A helical minibinder on the surface of PagL

The binder covers a largely nonpolar surface of the lipid A 3-O-deacylase PagL from Planctomycetes bacterium Poly30, formed by several neighbouring strands and bordered by loops and short helical segments. It has 71 residues and meets this surface mainly through its second and third helices. All structures and outcomes described here are computed, and none has been confirmed by experiment.

Target sequence: MVACQSPKEQAISVYAGPYTDNSLPEEIGLFKPLSFEDATLVAAAYSQVIEDSSPYYRWEVEGNVVQWFGEQDHQQLGGLALFRWMAFPWDHWVDTSFGFGNGLSWATKTPELEEAFHPDTGSTQLLWHIAIEFEFARPRRAGKPSWMDSWATFVRVHHRSGILGTFDGVDGGSNVLALGLRYRW

Starting binder: NIDEKLEKAEEALERLESDGSDDSLVEAFLALLALFVSVSSDGDDDKEKRRRRRRKAVTLIVQFIALMFLN

Computed backbone of the complex, before any changes:
């Protein structure tokens, strides 16, 4: 394959945030107050747009690496495919997108807090990985380029899950609410 | 030391507004990130103080977004 002369958009991202006590629906829906543990995820990610023929959405792939601090202290590797919806009615003011990613997360050891919060099923090193995010960027304006055009910021839910019991019967996992910064080129 | 992080984040946002550069953006983001993590785990007994700090942190995050994207 020698078709590398026009790669689609790439990005590097950093994000961090605390472990949340809330379930994934509670964190997304915000119908209960969020509660946090003294454990912090710090992550870096590389991503590549792989399909962008529609003006309304894109497909991306992402690899992320994670370092935990505090009540959890280990590393994780993640890989996911991400669907990004880009058509919002307010995009003229703030270029907004919603990302929904699914893949796998591998932890260097079984995470302590995941074990503690799921005593009946425990946890495991390999789990399903879900990322849910809102990304915000400067709307590109014809004739008005800006140094900010490459930057975006995002709020992400970083989640490990035993969806449908497919990973050794694990039911839950972990949720992190994170703030992120992204550079795209 | 949450109050120190609030002050540092405010100063970093002022530098971002005045300098308008990649370096000032990254500096402001890192200050806001440190603040966000600290406020989320705030153990101060004074409930009103914790609420005020969280409100200030959210205000600074919104200001960061505004500085990046409204021009």
């Amino acid at each position: 394959m020698v078709a590398c002369q026009s790669p689609k958009e790439q990005a590097i991202s950093v994000y961090a945030g605390p472990y949340t006590d809330n379930s994934l629906p509670e964190e997304i829906g915000l119908f209960k107050p969020l509660s946090f543990e003294d454990a912090t995820l710090v992550a870096a990610a590389y991503s590549q747009v792989i399909e962008d023929s529609s003006p309304y959405y894109r497909w991306e792939v992402e690899g992320n690496v994670v370092q935990w601090f505090g009540e959890q202290d280990h590393q994780q590797l993640g890989g996911l495919a991400l669907f990004r919806w880009m058509a919002f009615p307010w995009d003229h003011w703030v270029d907004t997108s919603f990302g929904f990613g699914n893949g796998l997360s591998w932890a260097t050891k079984t995470p302590e807090l995941e074990e503690a919060f799921h005593p009946d099923t425990g946890s495991t090193q390999l789990l399903w990985h879900i990322a849910i995010e809102f990304e915000f960027a400067r709307p590109r304006r014809a004739g008005k380029p800006s140094w900010m055009d490459s930057w975006a910021t995002f709020v992400r839910v970083h989640h490990r899950s035993g969806i449908l019991g497919t990973f050794d019967g694990v039911d839950g996992g972990s949720n992190v609410l994170a703030l992120g910064l992204r550079y795209r080129w | 030391n949450i109050d120190e992080k609030l002050e540092k984040a405010e100063e970093a946002l002022e530098r971002l507004e005045s300098d308008g550069s990649d370096d000032s953006l990254v500096e402001a983001f890192l200050a806001l990130l440190a603040l966000f993590v600290s406020v989320s785990s705030d153990g101060d007994d004074d409930k009103e103080k914790r609420r005020r700090r969280r409100r200030k942190a959210v205000t600074l995050i919104v200001q960061f977004i505004a500085l990046m994207f409204l021009n």

Each mutant is compared with the parent sequence, the best design up to that point. Changes are always made in the binder, and the residues they contact belong to the target.

(1) In the presence of tryptophan in place of Phe64, predicted binding is greatly diminished. Phe64, in helix 3, rests against the target's Thr153. Tryptophan keeps that contact and adds Leu181, so the contacts do not explain the loss, although the larger ring may fit poorly. The parent sequence stays.

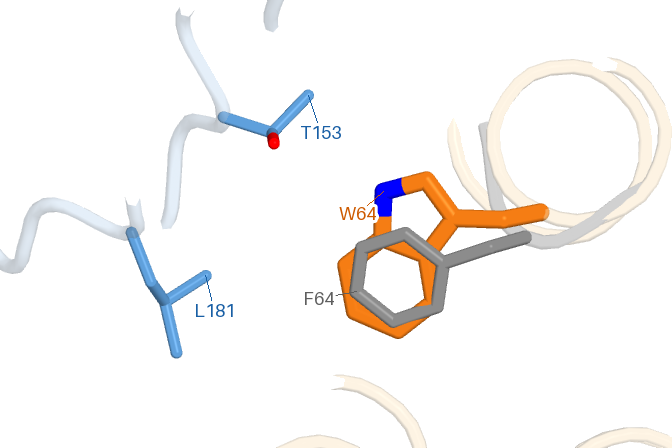
Tryptophan in place of Phe64 near target Thr153 and Leu181, with the old side chain gray, the new one orange and target residues blue. Only one of the repeated predictions is pictured each time, with dashes for its possible hydrogen bonds; the discussion ignores those that don't recur across predictions.

(2) This mutant carries glutamate in place of Leu16, tyrosine in place of Phe36, histidine in place of Ser40 and lysine in place of Arg54. It is predicted to be much the weaker binder, and no reliable complex emerges. In the parent sequence, the binder's Phe36 lies on the target's Pro18, Leu177, Ala178 and Leu179, and Ser40 also meets Pro18. A hydroxyl and a bulky polar ring may suit this nonpolar patch badly, but no change can be singled out.

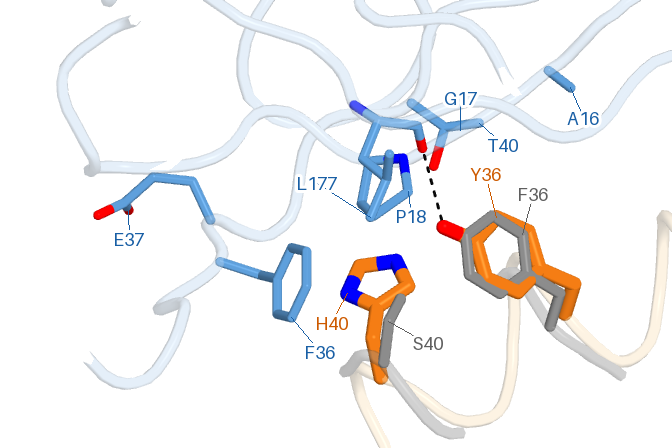
Tyrosine in place of Phe36 and histidine in place of Ser40, near target Pro18, Phe36 and Leu177.

(3) Should the binder adopt tyrosine in place of both Leu16 and Arg54, methionine in place of Leu33 and threonine in place of Val37, it is expected to hold the target far more weakly. Leu33 and Val37 originally touch the target's Ala16 and Thr40, respectively, while the other two positions are peripheral. The mutant cannot be placed reliably, leaving the cause unresolved and the parent sequence unchanged.

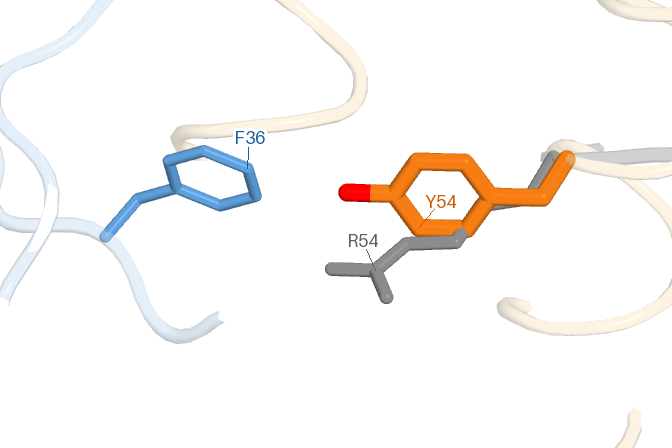
Tyrosine in place of Arg54 near target Phe36, with the mutant laid onto the parent's pose.

(4) For tyrosine in place of Leu16, glutamate in place of Asp22 and methionine in place of both Leu33 and Phe64, the computed effect on binding is strongly unfavorable. Asp22 lies against the target's Trp147 and Trp151 and forms a hydrogen bond to the latter. A longer acid could disturb that geometry, but with four changes and an uncertain binding mode this is conjecture. None is kept.

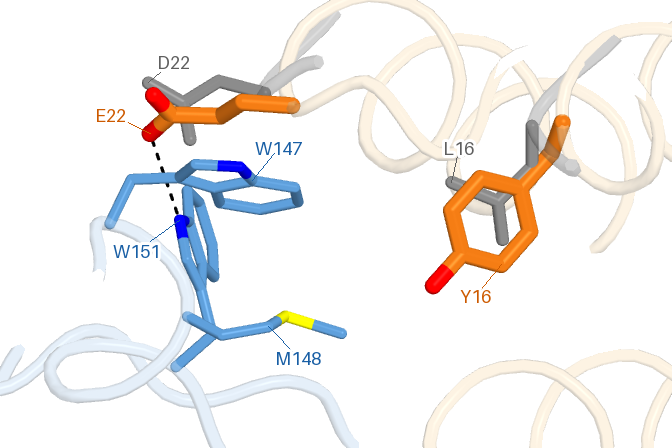
Glutamate in place of Asp22 and tyrosine in place of Leu16, near target Trp147, Met148 and Trp151.

(5) With histidine in place of Ser21, methionine in place of Leu25, leucine in place of Phe36 and tryptophan in place of Phe69, modelled binding is severely impaired. Position 21 remains marginal, and Met25 adds the target's Leu181 to its contacts. Leu36, however, only grazes the strands that the ring covered, and the binder's Val37 and Ser40 each lose a contact. Trp69 keeps Phe136 and gains Val94 but gives up Ala137, Arg138 and Thr153. Poorer packing at these sites plausibly contributes, and the mutant is dropped.

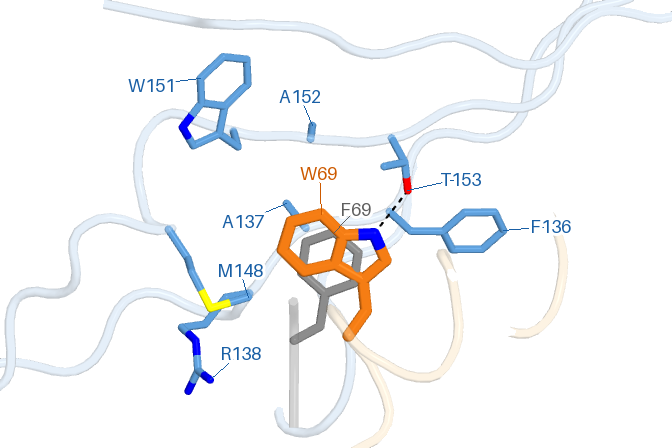
Tryptophan in place of Phe69, near target Phe136, Ala137, Arg138 and Thr153.

(6) The binder receives phenylalanine in place of Val26, tyrosine in place of Leu33, serine in place of Val37 and glutamine in place of Met68. A large predicted impairment follows, with no dependable placement on the target. The original residues meet Trp151, Ala16, Thr40 and Met148, respectively. Two become bulkier and two more polar, so either crowding or lost hydrophobic contact could be responsible. The parent sequence stands.

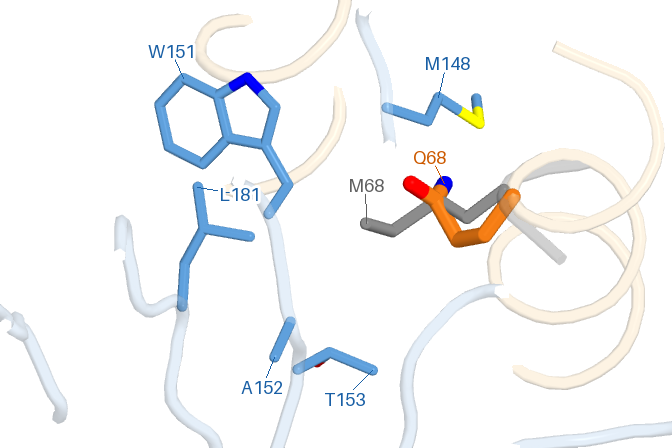
Glutamine in place of Met68 near target Met148 and Trp151, with the mutant laid onto the parent's pose.

(7) In the presence of glycine in place of Asp22, binding appears diminished in the model. The hydrogen bond to the target's Trp151 disappears, and packing against both tryptophans dwindles to a brush with Trp147. Glycine offers no side chain to these rings and may also loosen helix 2. Asp22 is retained.

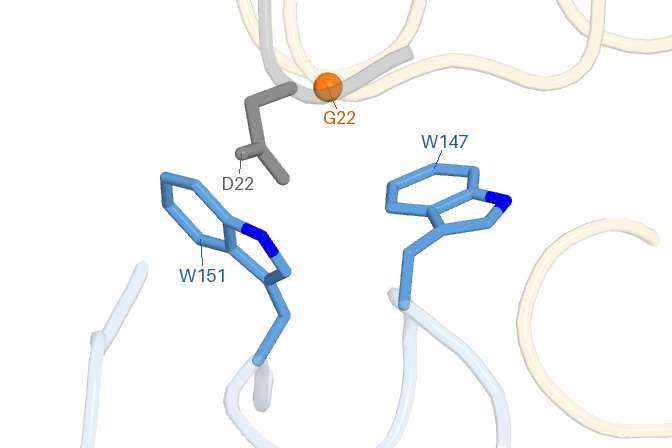
Glycine in place of Asp22, beside target Trp147 and Trp151.

(8) The mutant with valine in place of Leu25 is predicted to be a far weaker binder than the parent sequence. Leucine reaches from helix 2 to the target's Trp147 and Trp151, whereas the mutant yields no trustworthy complex. Valine is shorter and less suited to a helix, and probably cannot span the two rings. Leu25 stays.

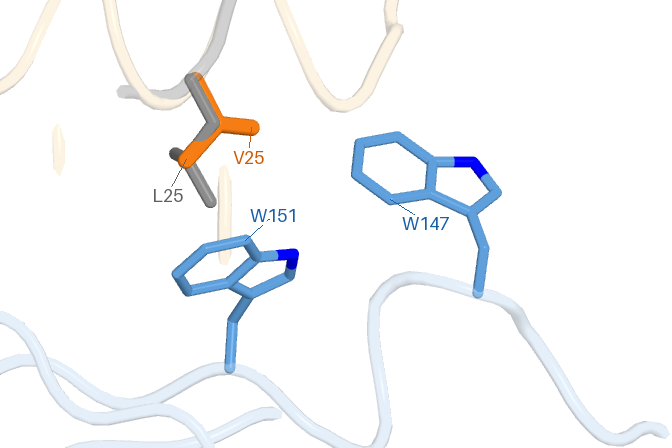
Valine in place of Leu25, beside target Trp147 and Trp151.

(9) Should tyrosine in place of both Phe29 and Asn71, methionine in place of Ser40 and phenylalanine in place of Met68 be adopted, the target is expected to be held more weakly. Tyr29 adds hydrogen bonds to the backbone of the target's Val14 and Leu179, Phe68 spreads over a wider patch, and Tyr71 forms backbone hydrogen bonds with Arg138 and Ser146. Meanwhile Met40 loses Pro18, and the binder's Phe69 trades Phe136, Ala137 and Arg138 for Trp93. The new contacts seem not to repay those displaced, and the set is discarded.

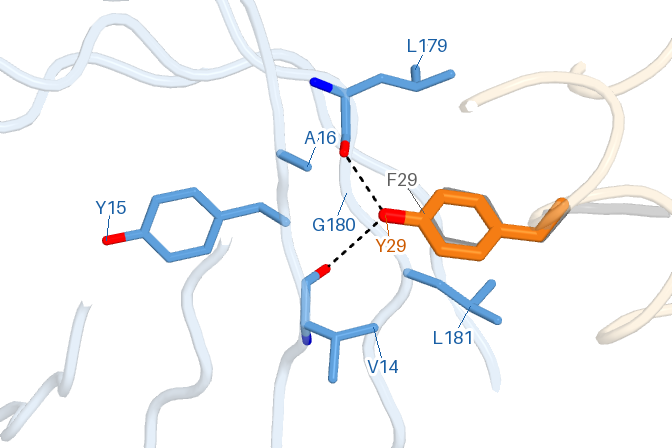
Tyrosine in place of Phe29, near target Val14, Leu179, Gly180 and Leu181.

(10) For valine in place of Leu33, the computed effect is favorable. Leucine presses on the target's Ala16, whereas valine only skims Ala16 and Leu179. The direct contacts do not account for the gain, though a shorter side chain may let helix 2 settle better on the strands. This mutant becomes the parent sequence.

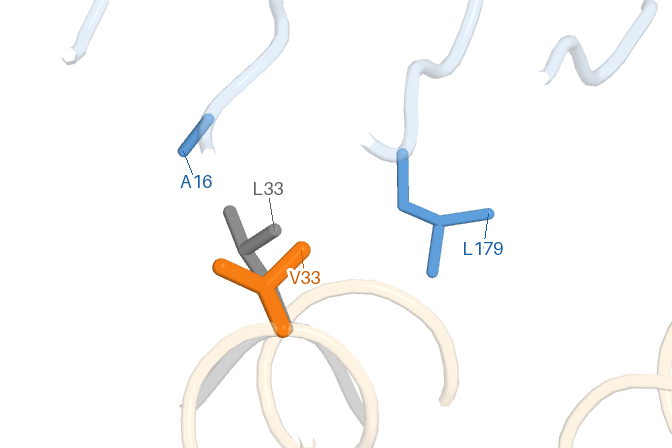
Valine in place of Leu33, near target Ala16 and Leu179.

(11) With glutamate in place of the binder's Phe36, predicted binding is impaired. In the current parent sequence the ring covers the target's Gly17, Pro18 and Leu177. Glutamate keeps Pro18 and gains packing and a backbone hydrogen bond with Thr40, but the binder shifts and its Ser40 loses both contacts. A charge is probably a poor substitute for a ring on this nonpolar patch, and phenylalanine is kept.

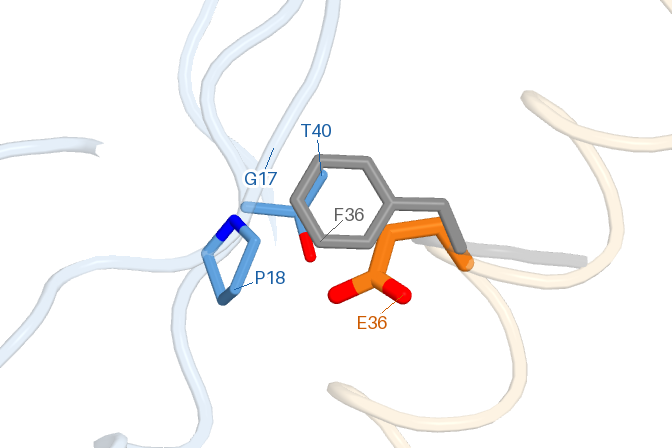
Glutamate in place of Phe36 near target Gly17, Pro18 and Thr40, with the old binder laid onto the new pose.

(12) The binder is given serine in place of Phe29. What follows is a steep fall in predicted binding, without a credible bound arrangement. Phe29 lies across the target's Val14, Leu179, Gly180 and Leu181. Because glycine has no side chain, it likely leaves a hollow that a ring can fill and a small polar serine cannot. Phe29 remains.

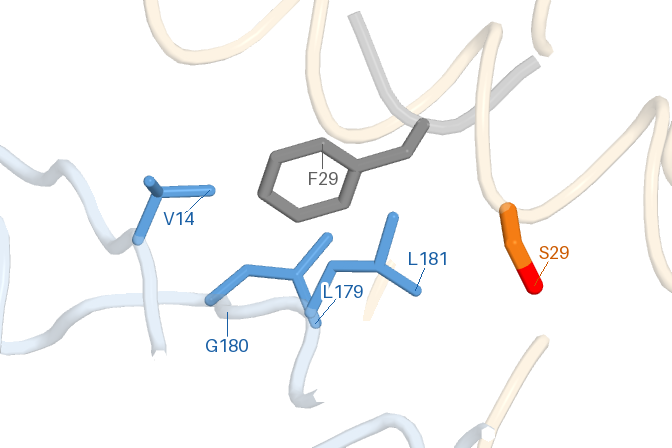
Serine in place of Phe29, over target Val14, Leu179, Gly180 and Leu181.

(13) In the presence of lysine in place of Phe64, modelled binding is sharply diminished. The ring's contact with the target's Thr153 has no reliable counterpart, since the mutant's position is uncertain. Together with the tryptophan result, this suggests a site sensitive to both shape and charge. The change is not kept.

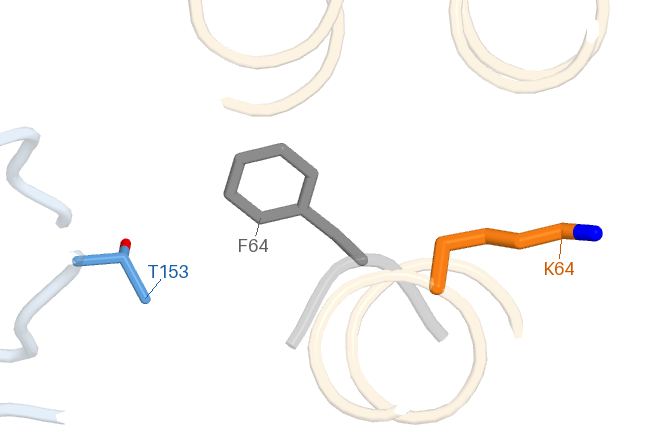
Lysine in place of Phe64, beside target Thr153.

(14) This mutant combines tyrosine in place of Leu25, leucine in place of Ser40, phenylalanine in place of Met68 and tryptophan in place of Asn71. It is computed to be much the weaker binder and cannot be placed with confidence. All four side chains grow, including those facing the target's Trp147, Trp151, Pro18 and Met148. Crowding is plausible but cannot be traced to one site, and the parent sequence is retained.

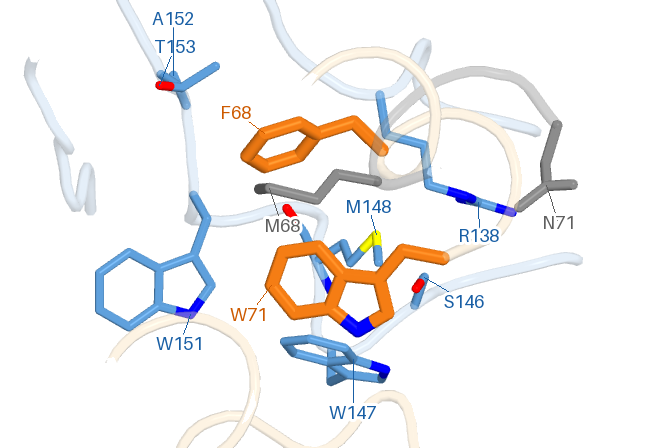
Phenylalanine in place of Met68 and tryptophan in place of Asn71 near target Arg138, Met148 and Trp151, with the mutant laid onto the parent's pose.

(15) Should valine in place of Phe69 be adopted, the target is expected to be held more tightly. In the parent sequence, this ring near the end of helix 3 now meets only the target's Val94. Valine keeps that contact and adds Ala137 and Arg138, while the binder's Leu25 gains Met148 and its Met68 gains Trp151. The smaller residue apparently lets the helix sit closer, despite a few contacts lost elsewhere. Val69 joins Val33 in the parent sequence.

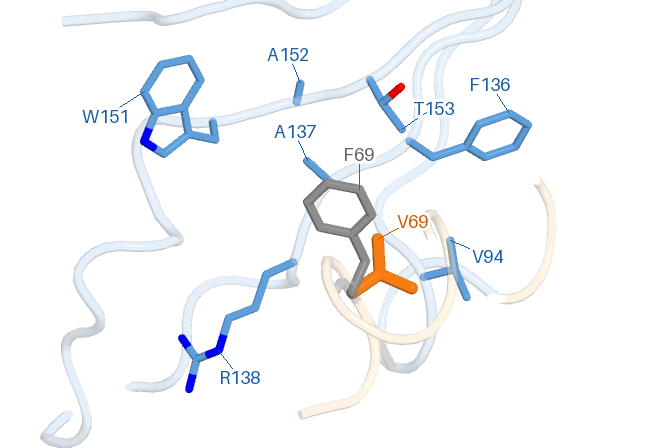
Valine in place of Phe69, near target Val94, Ala137 and Arg138.

(16) For leucine in place of both Gly20 and Met68, proline in place of Asp22 and glutamine in place of Ser41, the predicted effect is favorable. Ser41 scarcely reaches the target's Asp38, whereas Gln41 lies against Pro18, Glu37 and Asp38 and forms hydrogen bonds to Thr40 and the backbone of Glu37 and Ala39. Its long amide seems well matched to this polar edge. Leu20, in a loop, exchanges a backbone hydrogen bond with Trp147 for packing on Met148, and Leu68 narrows its contacts to Ala152 and Thr153. Pro22 keeps Trp147 but loses Trp151, so the aspartate's hydrogen bond is dispensable in this setting. No change can be credited alone, and all four are carried forward.

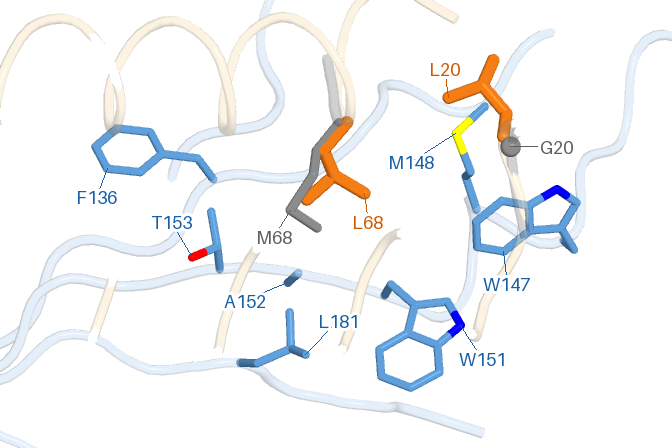
Leucine in place of both Met68 and Gly20, near target Trp147, Met148, Ala152 and Thr153.

(17) With glutamine in place of Leu20, leucine in place of Val26, methionine in place of Phe36 and alanine in place of Leu68, computed binding is impaired. Gln20 regains the backbone hydrogen bond to the target's Trp147 but leaves Met148. Leu26 loses Trp151, Met36 loses Pro18 and Leu177, and Ala68 makes only glancing contacts. The binder's Gln41 also loses its hold on Pro18 and Ala39. Thinner packing across several sites is the likely cause, and the parent sequence stays.

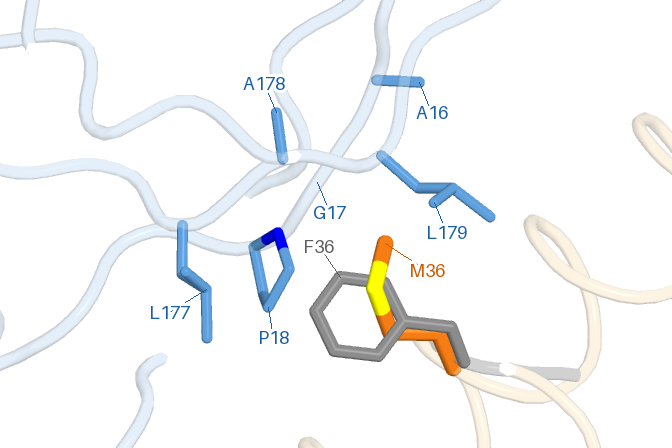
Methionine in place of Phe36, near target Pro18, Leu177, Ala178 and Leu179.

The best design overall is mutant 16, which carries Leu20, Pro22, Val33, Gln41, Leu68 and Val69. Its interface is modelled with confidence, and its predicted binding is far better than that of the starting binder.

Final binder: NIDEKLEKAEEALERLESDLSPDSLVEAFLALVALFVSVSQDGDDDKEKRRRRRRKAVTLIVQFIALLVLN

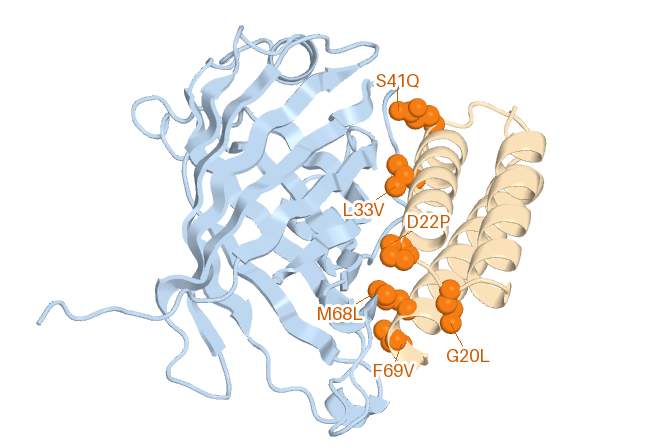
The whole final complex, with the target pale blue, the binder pale orange and side chains that differ from the start shown as orange spheres.

The predictions favor a binder that keeps three phenylalanines on the target's strands: Phe29 over Val14 and Leu179 to Leu181, Phe36 over Pro18 and Leu177 to Leu179, and Phe64 against Thr153. They also favor leucine at binder position 25, long enough to reach the target's Trp147 and Trp151. At binder positions 33 and 69, compact valine is preferred to the larger original residues. Leu20, Pro22, Gln41 and Leu68 are supported only as a group, supplying nonpolar contacts around the target's Trp147, Met148 and Thr153 and hydrogen bonds along its Glu37 to Thr40.

The computed results argue against a small polar residue at binder position 29, a charge at 36 or 64, a larger ring at 64, valine at 25 and glycine at 22. Mutants that enlarge several interface side chains at once also fare poorly. On this surface, fit appears to matter more than added bulk or additional contacts.